# Interface mutations in a minibinder against a Bet v I family protein

## The starting interface

The starting design is a 73-residue minibinder that sets a helix and a strand against a Bet v I/Major latex protein domain-containing protein from Pentapetalae. All structures and outcomes described here are computed predictions, unverified by experiment.

Target sequence: MGVLTITEDISSPVPASKLFKALILDGSQFKSVKHRVDLLDKEKMTYAYTMIEGDALMGILESISYEVKLEPSPTGGCIGKNISKYNTKPGIEIKEEDVKAGKEKAAALFKAVEAYLLANPDAYA

Starting binder sequence: GKSSKIIIALKGKNAEEVIKELAKKYKVEKDGEFDYEINTDKFTKKEYIEILEDILDLAKEEGLKVKIIREIN

Predicted structure:
Amino acid sequence: MGVLTITEDISSPVPASKLFKALILDGSQFKSVKHRVDLLDKEKMTYAYTMIEGDALMGILESISYEVKLEPSPTGGCIGKNISKYNTKPGIEIKEEDVKAGKEKAAALFKAVEAYLLANPDAYA
Amino acid sequence: GKSSKIIIALKGKNAEEVIKELAKKYKVEKDGEFDYEINTDKFTKKEYIEILEDILDLAKEEGLKVKIIREIN
Repeated sequence: MGVLTITEDISSPVPASKLFKALILDGSQFKSVKHRVDLLDKEKMTYAYTMIEGDALMGILESISYEVKLEPSPTGGCIGKNISKYNTKPGIEIKEEDVKAGKEKAAALFKAVEAYLLANPDAYA
Repeated sequence: GKSSKIIIALKGKNAEEVIKELAKKYKVEKDGEFDYEINTDKFTKKEYIEILEDILDLAKEEGLKVKIIREIN
């Protein structure tokens, strides 16, 4: 049983509070999923959840845990960090290469949410 | 079709008070001894964020531990 942890920096022209709300909602774009809410702290703009069912588990993962923390940027927009933990089923070992497709999908989802919010300034007001 | 719900597990002395307050805004259905469900099929995005905040705020106010599962099928 192993855990692969990936940390990624976030930078966006979208204001932190707006992006935070949108990222909480991004899970609704997946079909047939169960997410356990591990933490939602609106004052610290920290949201953590664990996917316990869903296609992203690829039949080899027990769960994927996500944590995002955002802060306002002094120059406008926001900065932050995203931490992903891929927890494998017993007897399975994975490397970062093995989750490359999932990472690309998550990055594409983030960029889609960002583009939507830039094109729709009244969203999540 | 697509369906969604929030499942809440509450333990504590005042769990029924939290549920009573939630029931003022949401249709809360019991789904076990300590489990409750709220159908979110017709929730707007704003309402979806609000219900998560409401559950966490009420549980904190009553000093309760809460488990929240977001389910989409």

Residues belong to the binder unless marked as the target's. Binder strand 3 pairs with a target strand through backbone hydrogen bonds from I68, R70 and I72, while E71 forms a salt bridge with target K34. On helix 2, K45, Y48 and I49 surround target L25, and L52 and L56 cover target L40.

## Helix 2 and the paired strand

The first design, I49K/E71R, signals a large predicted loss of affinity. Originally, I49 rests against target K21 and L25, and E71 pairs with target K34. Both mutations put positive charge near a target lysine, so repulsion is plausible, but the variant cannot be placed reliably enough to confirm it.

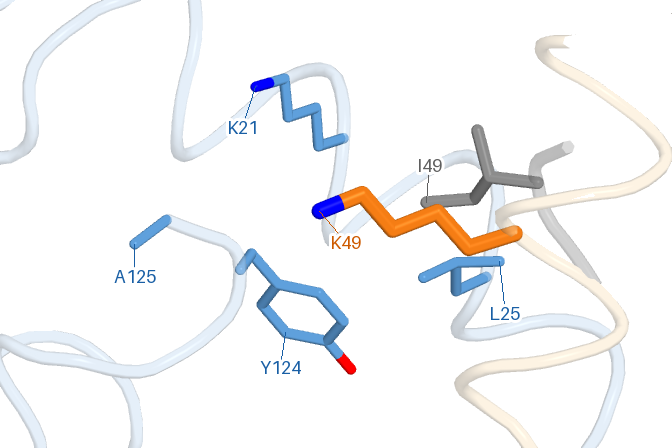
I49K is shown near target K21, L25 and Y124, with the old side chain gray, the new one orange and target residues blue. The close-ups each come from a single predicted structure, whose polar contacts are dashed; only those that persist from model to model count as bonds in the text.

With K45Q/I68E, predicted affinity worsens greatly, and no dependable binding geometry emerges. In the starting design, K45 lies against target L25 and Y124, and I68 against target V37. A carboxylate probably suits that valine poorly, although neither mutation is tested alone.

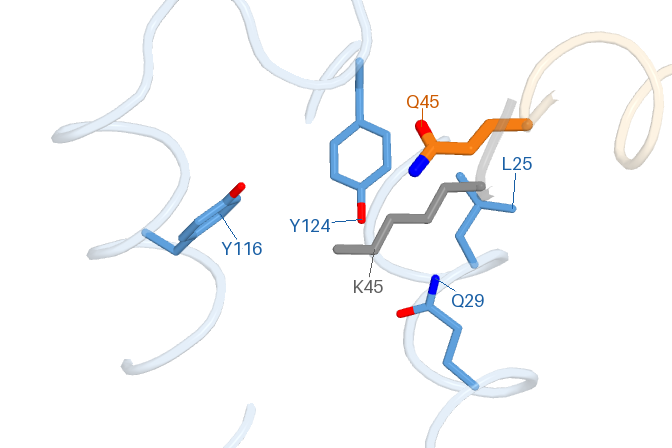
K45Q is shown with target L25, Q29, Y116 and Y124.

The modelled effect of Y48I/I49M/I68L/R70V is to leave binding about as it was. I48 loses contact with target L25, while M49 reaches target I24, L25 and Y47. L68 and V70 preserve the strand pairing, but the arginine's hydrogen bonds to target I24 and Y47 disappear. Gains and losses may cancel, and the starting design remains the running best.

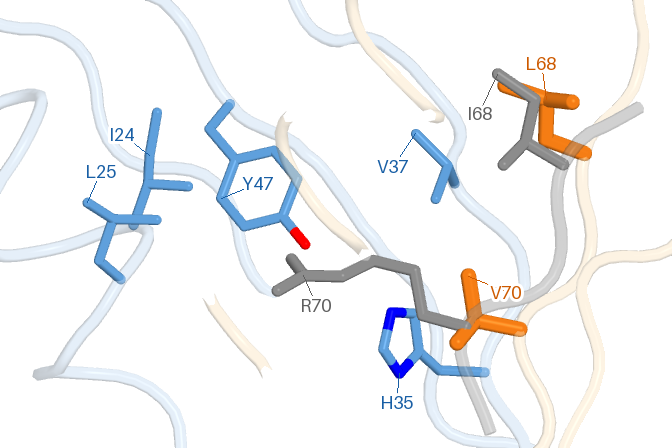
R70V and I68L are shown with target I24, L25, H35, V37 and Y47.

When E71P/I72F enters the binder, predicted affinity rises. P71 gives up the salt bridge with target K34, but F72 keeps its backbone bonds and extends its contacts to target G27 and H35. Elsewhere, E53 meets target L40 and K42, and I69 meets target K34. The broader aromatic surface may outweigh the lost charge pair. Both mutations are carried forward.

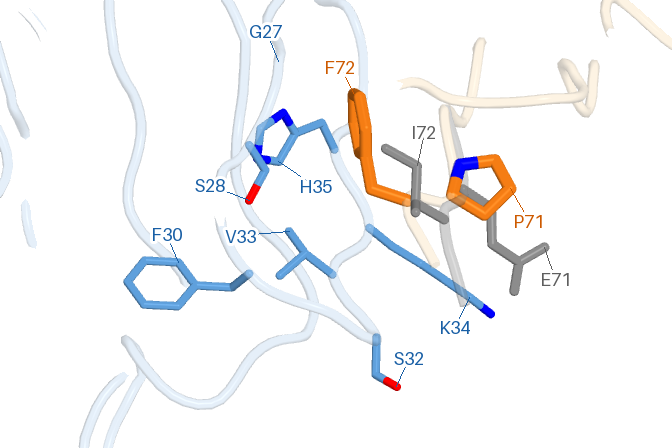
I72F and E71P are shown with target G27, F30, V33, K34 and H35.

## The N-terminal loop, strand 3 and the helix face

K2R registers as a predicted affinity gain and joins the running best. In this background neither lysine nor arginine at this loop position holds a persistent contact with the target, so the contacts do not explain the result.

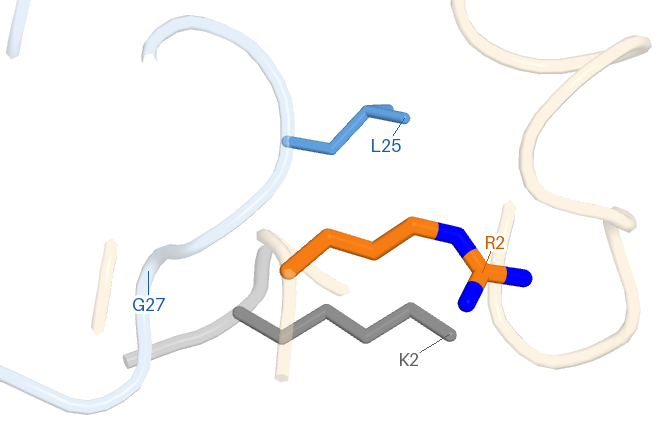
K2R is shown with target L25 and G27.

For I68A, computed affinity is much worse, and the bound arrangement becomes uncertain. I68 both hydrogen-bonds to target V37 through its backbone and covers it with its side chain. Alanine could still make the backbone bond, which suggests that the strand also needs hydrophobic bulk here.

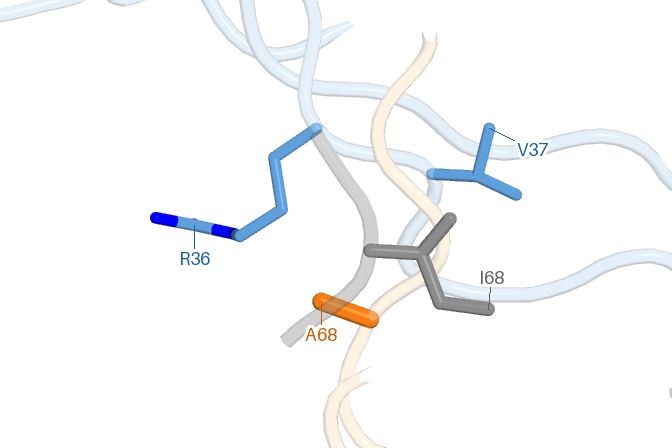
I68A is shown beside target R36 and V37.

E53R/I69R sharply reduces predicted binding and yields no trustworthy model of the complex. In the running best, E53 on helix 2 forms a salt bridge with target K42, and I69 on strand 3 lies against target K34 and R36. Either arginine could be repelled by these basic neighbours.

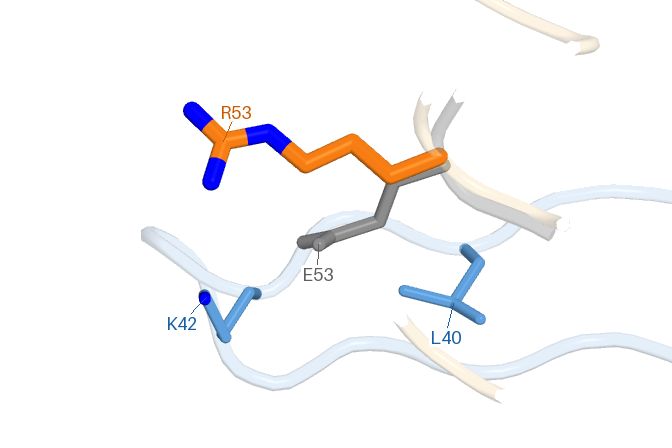
E53R is shown with target L40 and K42, with the variant laid onto the earlier design's pose.

When I49L/L52V/L56Y/R70M is introduced, expected affinity falls steeply. The helix mutations reshape side chains facing target L25 and L40, and methionine cannot reproduce the side-chain hydrogen bonds from R70 to target I24 and Y47. The new contacts cannot be assigned reliably, and no single mutation can be blamed.

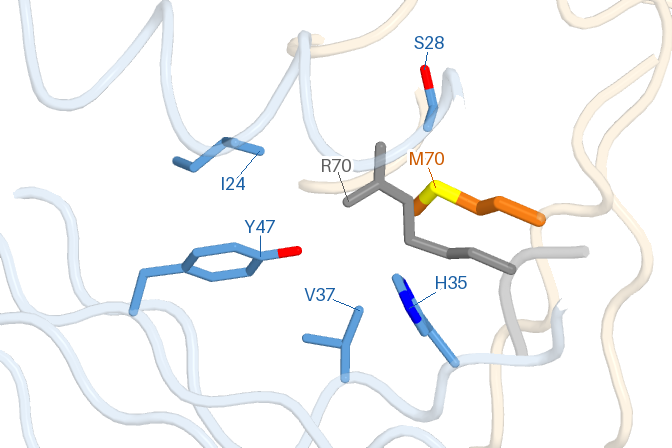
R70M is shown with target I24, H35, V37 and Y47.

R2V/I49Q/P71A/F72M brings a large predicted affinity loss. Q49 only grazes target K21, I24 and L25, and M72 keeps the strand pairing but loses the ring's contacts with target F30 and H35. V2 and A71 make marginal contacts. Looser packing at positions 49 and 72 is a plausible cause.

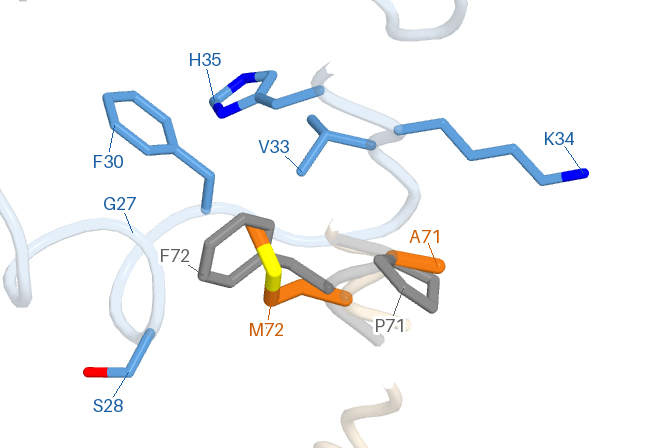
F72M and P71A are shown with target G27, F30, V33, K34 and H35.

With Y48Q/G63K, modelled affinity worsens markedly. Q48 merely brushes target L25, where the tyrosine sits firmly, and F72 loses target F30. Loop position 63 has no lasting target contact in either form, although replacing its glycine could affect the binder's fold.

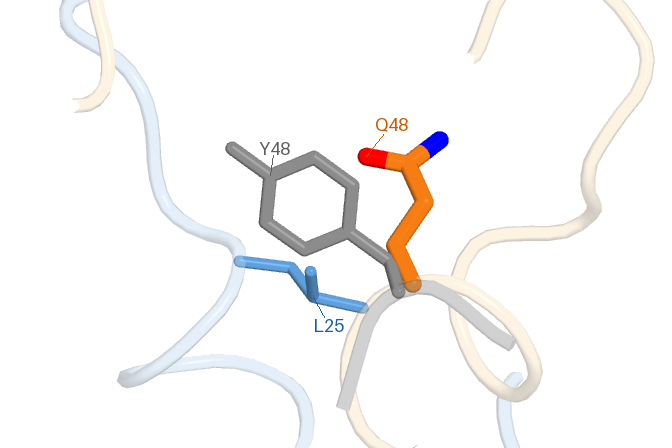
Y48Q is shown beside target L25.

## Helix 2 and the interface periphery

The computed effect of F34Y/K45G/K46E/E53V is to strengthen binding. E46 forms a salt bridge with target K21, where K46 had no stable partner. G45 gives up target Y124 and most of its contact with target L25, while V53 stays against target L40 and K42 without the former salt bridge. Loop residue Y34 does not engage the target.

The N-terminus also settles, with G1 hydrogen-bonding to target D26 and S28, and R2 resting on target L25. Better charge pairing and this added anchor may both contribute. All four mutations pass into the running best.

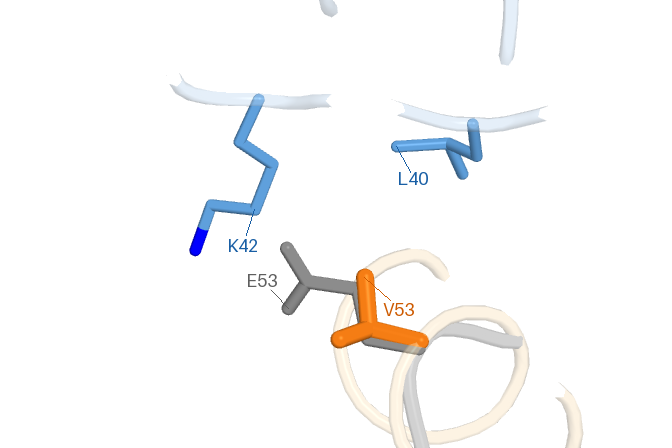
E53V is shown with target L40 and K42.

When A9T is placed in strand 1, predicted affinity holds. Neither residue makes sustained contact with the target. New contacts from I49 to target K42 and from K67 to target R36 bring no evident benefit, and the mutation is not kept.

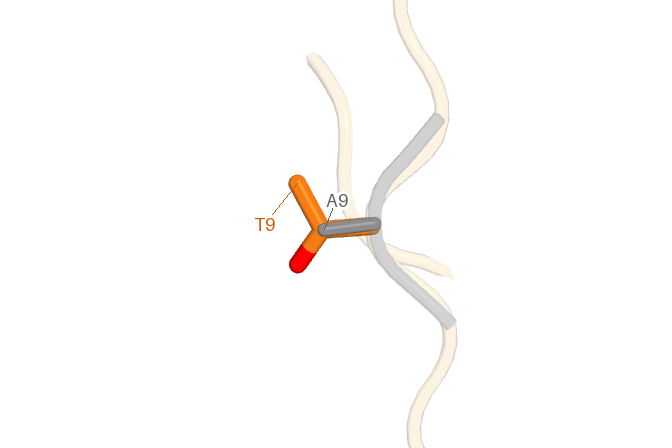
A9T is shown with no target residue close enough to be drawn.

G1E/P71E registers as a large loss of predicted affinity. E1 lacks the glycine's backbone hydrogen bonds to target D26, G27 and S28, and R2 shifts from target L25 toward target S28 and Q29. E71 touches target K34 without recovering the original salt bridge, while F72 loses target H35. Displacement of the N-terminus may account for part of the loss.

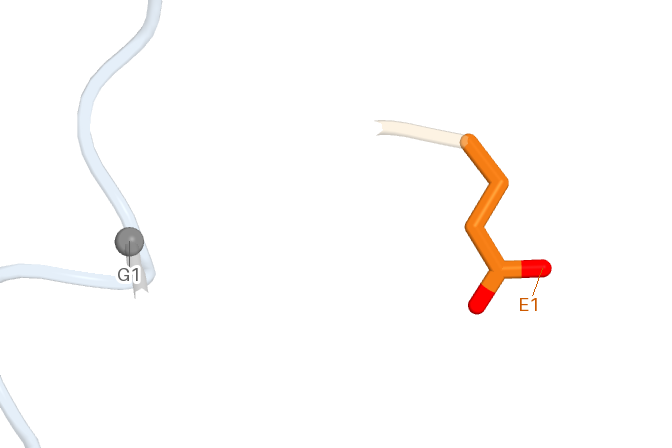
G1E is shown with the old binder laid onto the new pose and no target residue near enough to draw.

For G45L, computed affinity is far worse. Leucine gains contact with target K21, L25 and Y124, but I49 leaves target L25 for target I24 and K42, and L56 loses target L40. The added bulk appears to shift the helix at the expense of its existing packing.

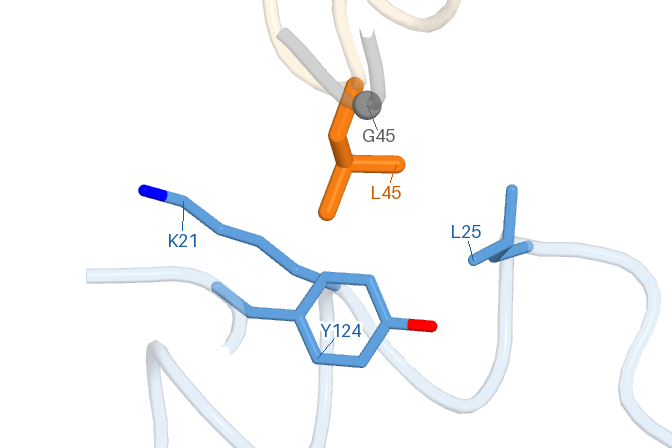
G45L is shown with target K21, L25 and Y124.

L56A reduces predicted binding. Alanine no longer reaches target L40, and V53 loses that contact too. The longer leucine probably helps hold this end of helix 2 over the hydrophobic patch.

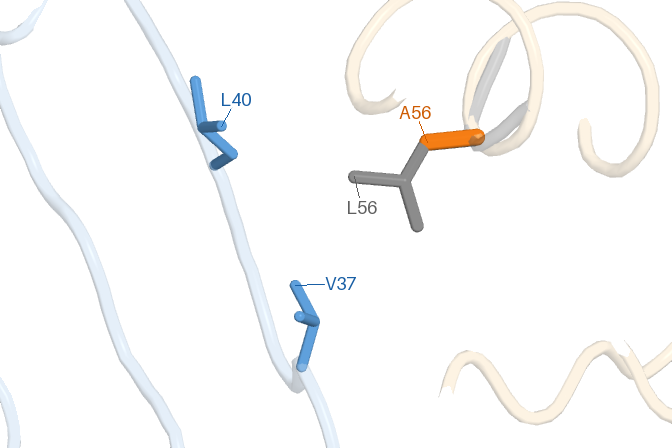
L56A is shown with target V37 and L40.

When R2W/G45I/E46D/I49E enters the binder, expected affinity falls. W2 moves to target D26, I45 makes broad contact around target L25, and D46 preserves the salt bridge with target K21. E49 lies against target L25 and K42. However, G1 loses its bond to target D26, and Y48 leaves target L25. Crowding at position 45 or charge beside the target leucine may be responsible, and the running best is unchanged.

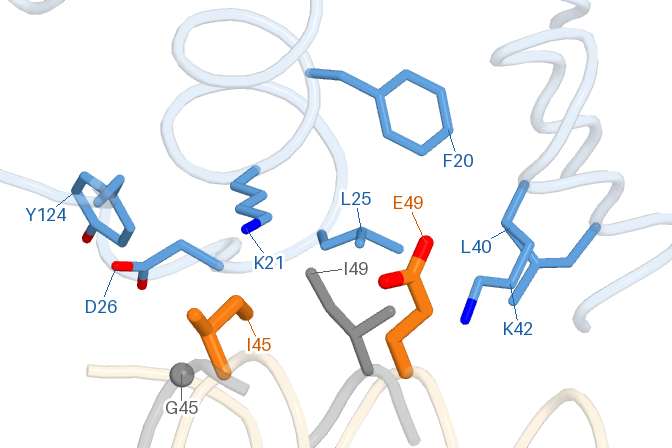
I49E and G45I are shown with target K21, L25, D26, K42 and Y124.

## The complete interface

The best design overall carries K2R/F34Y/K45G/K46E/E53V/E71P/I72F. It is predicted to bind far better than the starting design, and its interface is modelled with confidence.

Final binder sequence: GRSSKIIIALKGKNAEEVIKELAKKYKVEKDGEYDYEINTDKFTGEEYIEILVDILDLAKEEGLKVKIIRPFN

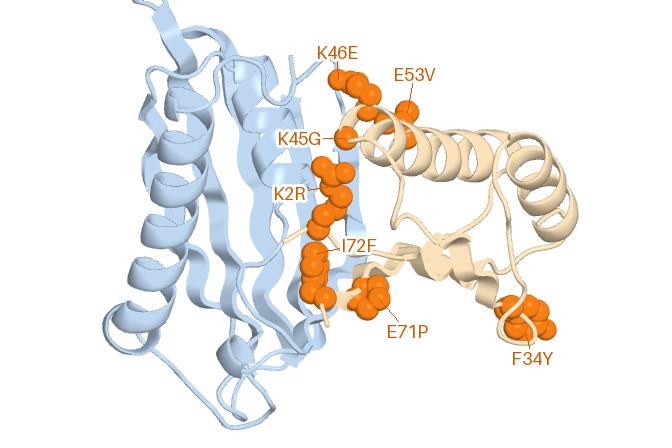
The whole final complex is shown with the target pale blue, the binder pale orange and side chains that differ from the start as orange spheres.

The predictions favor a binder strand paired with target residues S32 to V37, with a bulky aliphatic side chain at position 68 and phenylalanine at 72, the latter introduced together with P71. R70 adds hydrogen bonds to target I24 and Y47, although valine is tolerated there in one combination.

On helix 2, they favor hydrophobic side chains at 48 and 49 against target L25, and at 52, 53 and 56 against target L40. An acidic residue at 46 complements target K21. Glycine at 45 accompanies an N-terminus anchored through G1, and arginine is preferred to lysine at position 2.

The predictions argue most directly against shortening I68 or L56 to alanine and against replacing G45 with leucine. Combined mutations also suggest avoiding polar replacements in the hydrophobic patches and new positive charges facing target K21, K34, R36 or K42.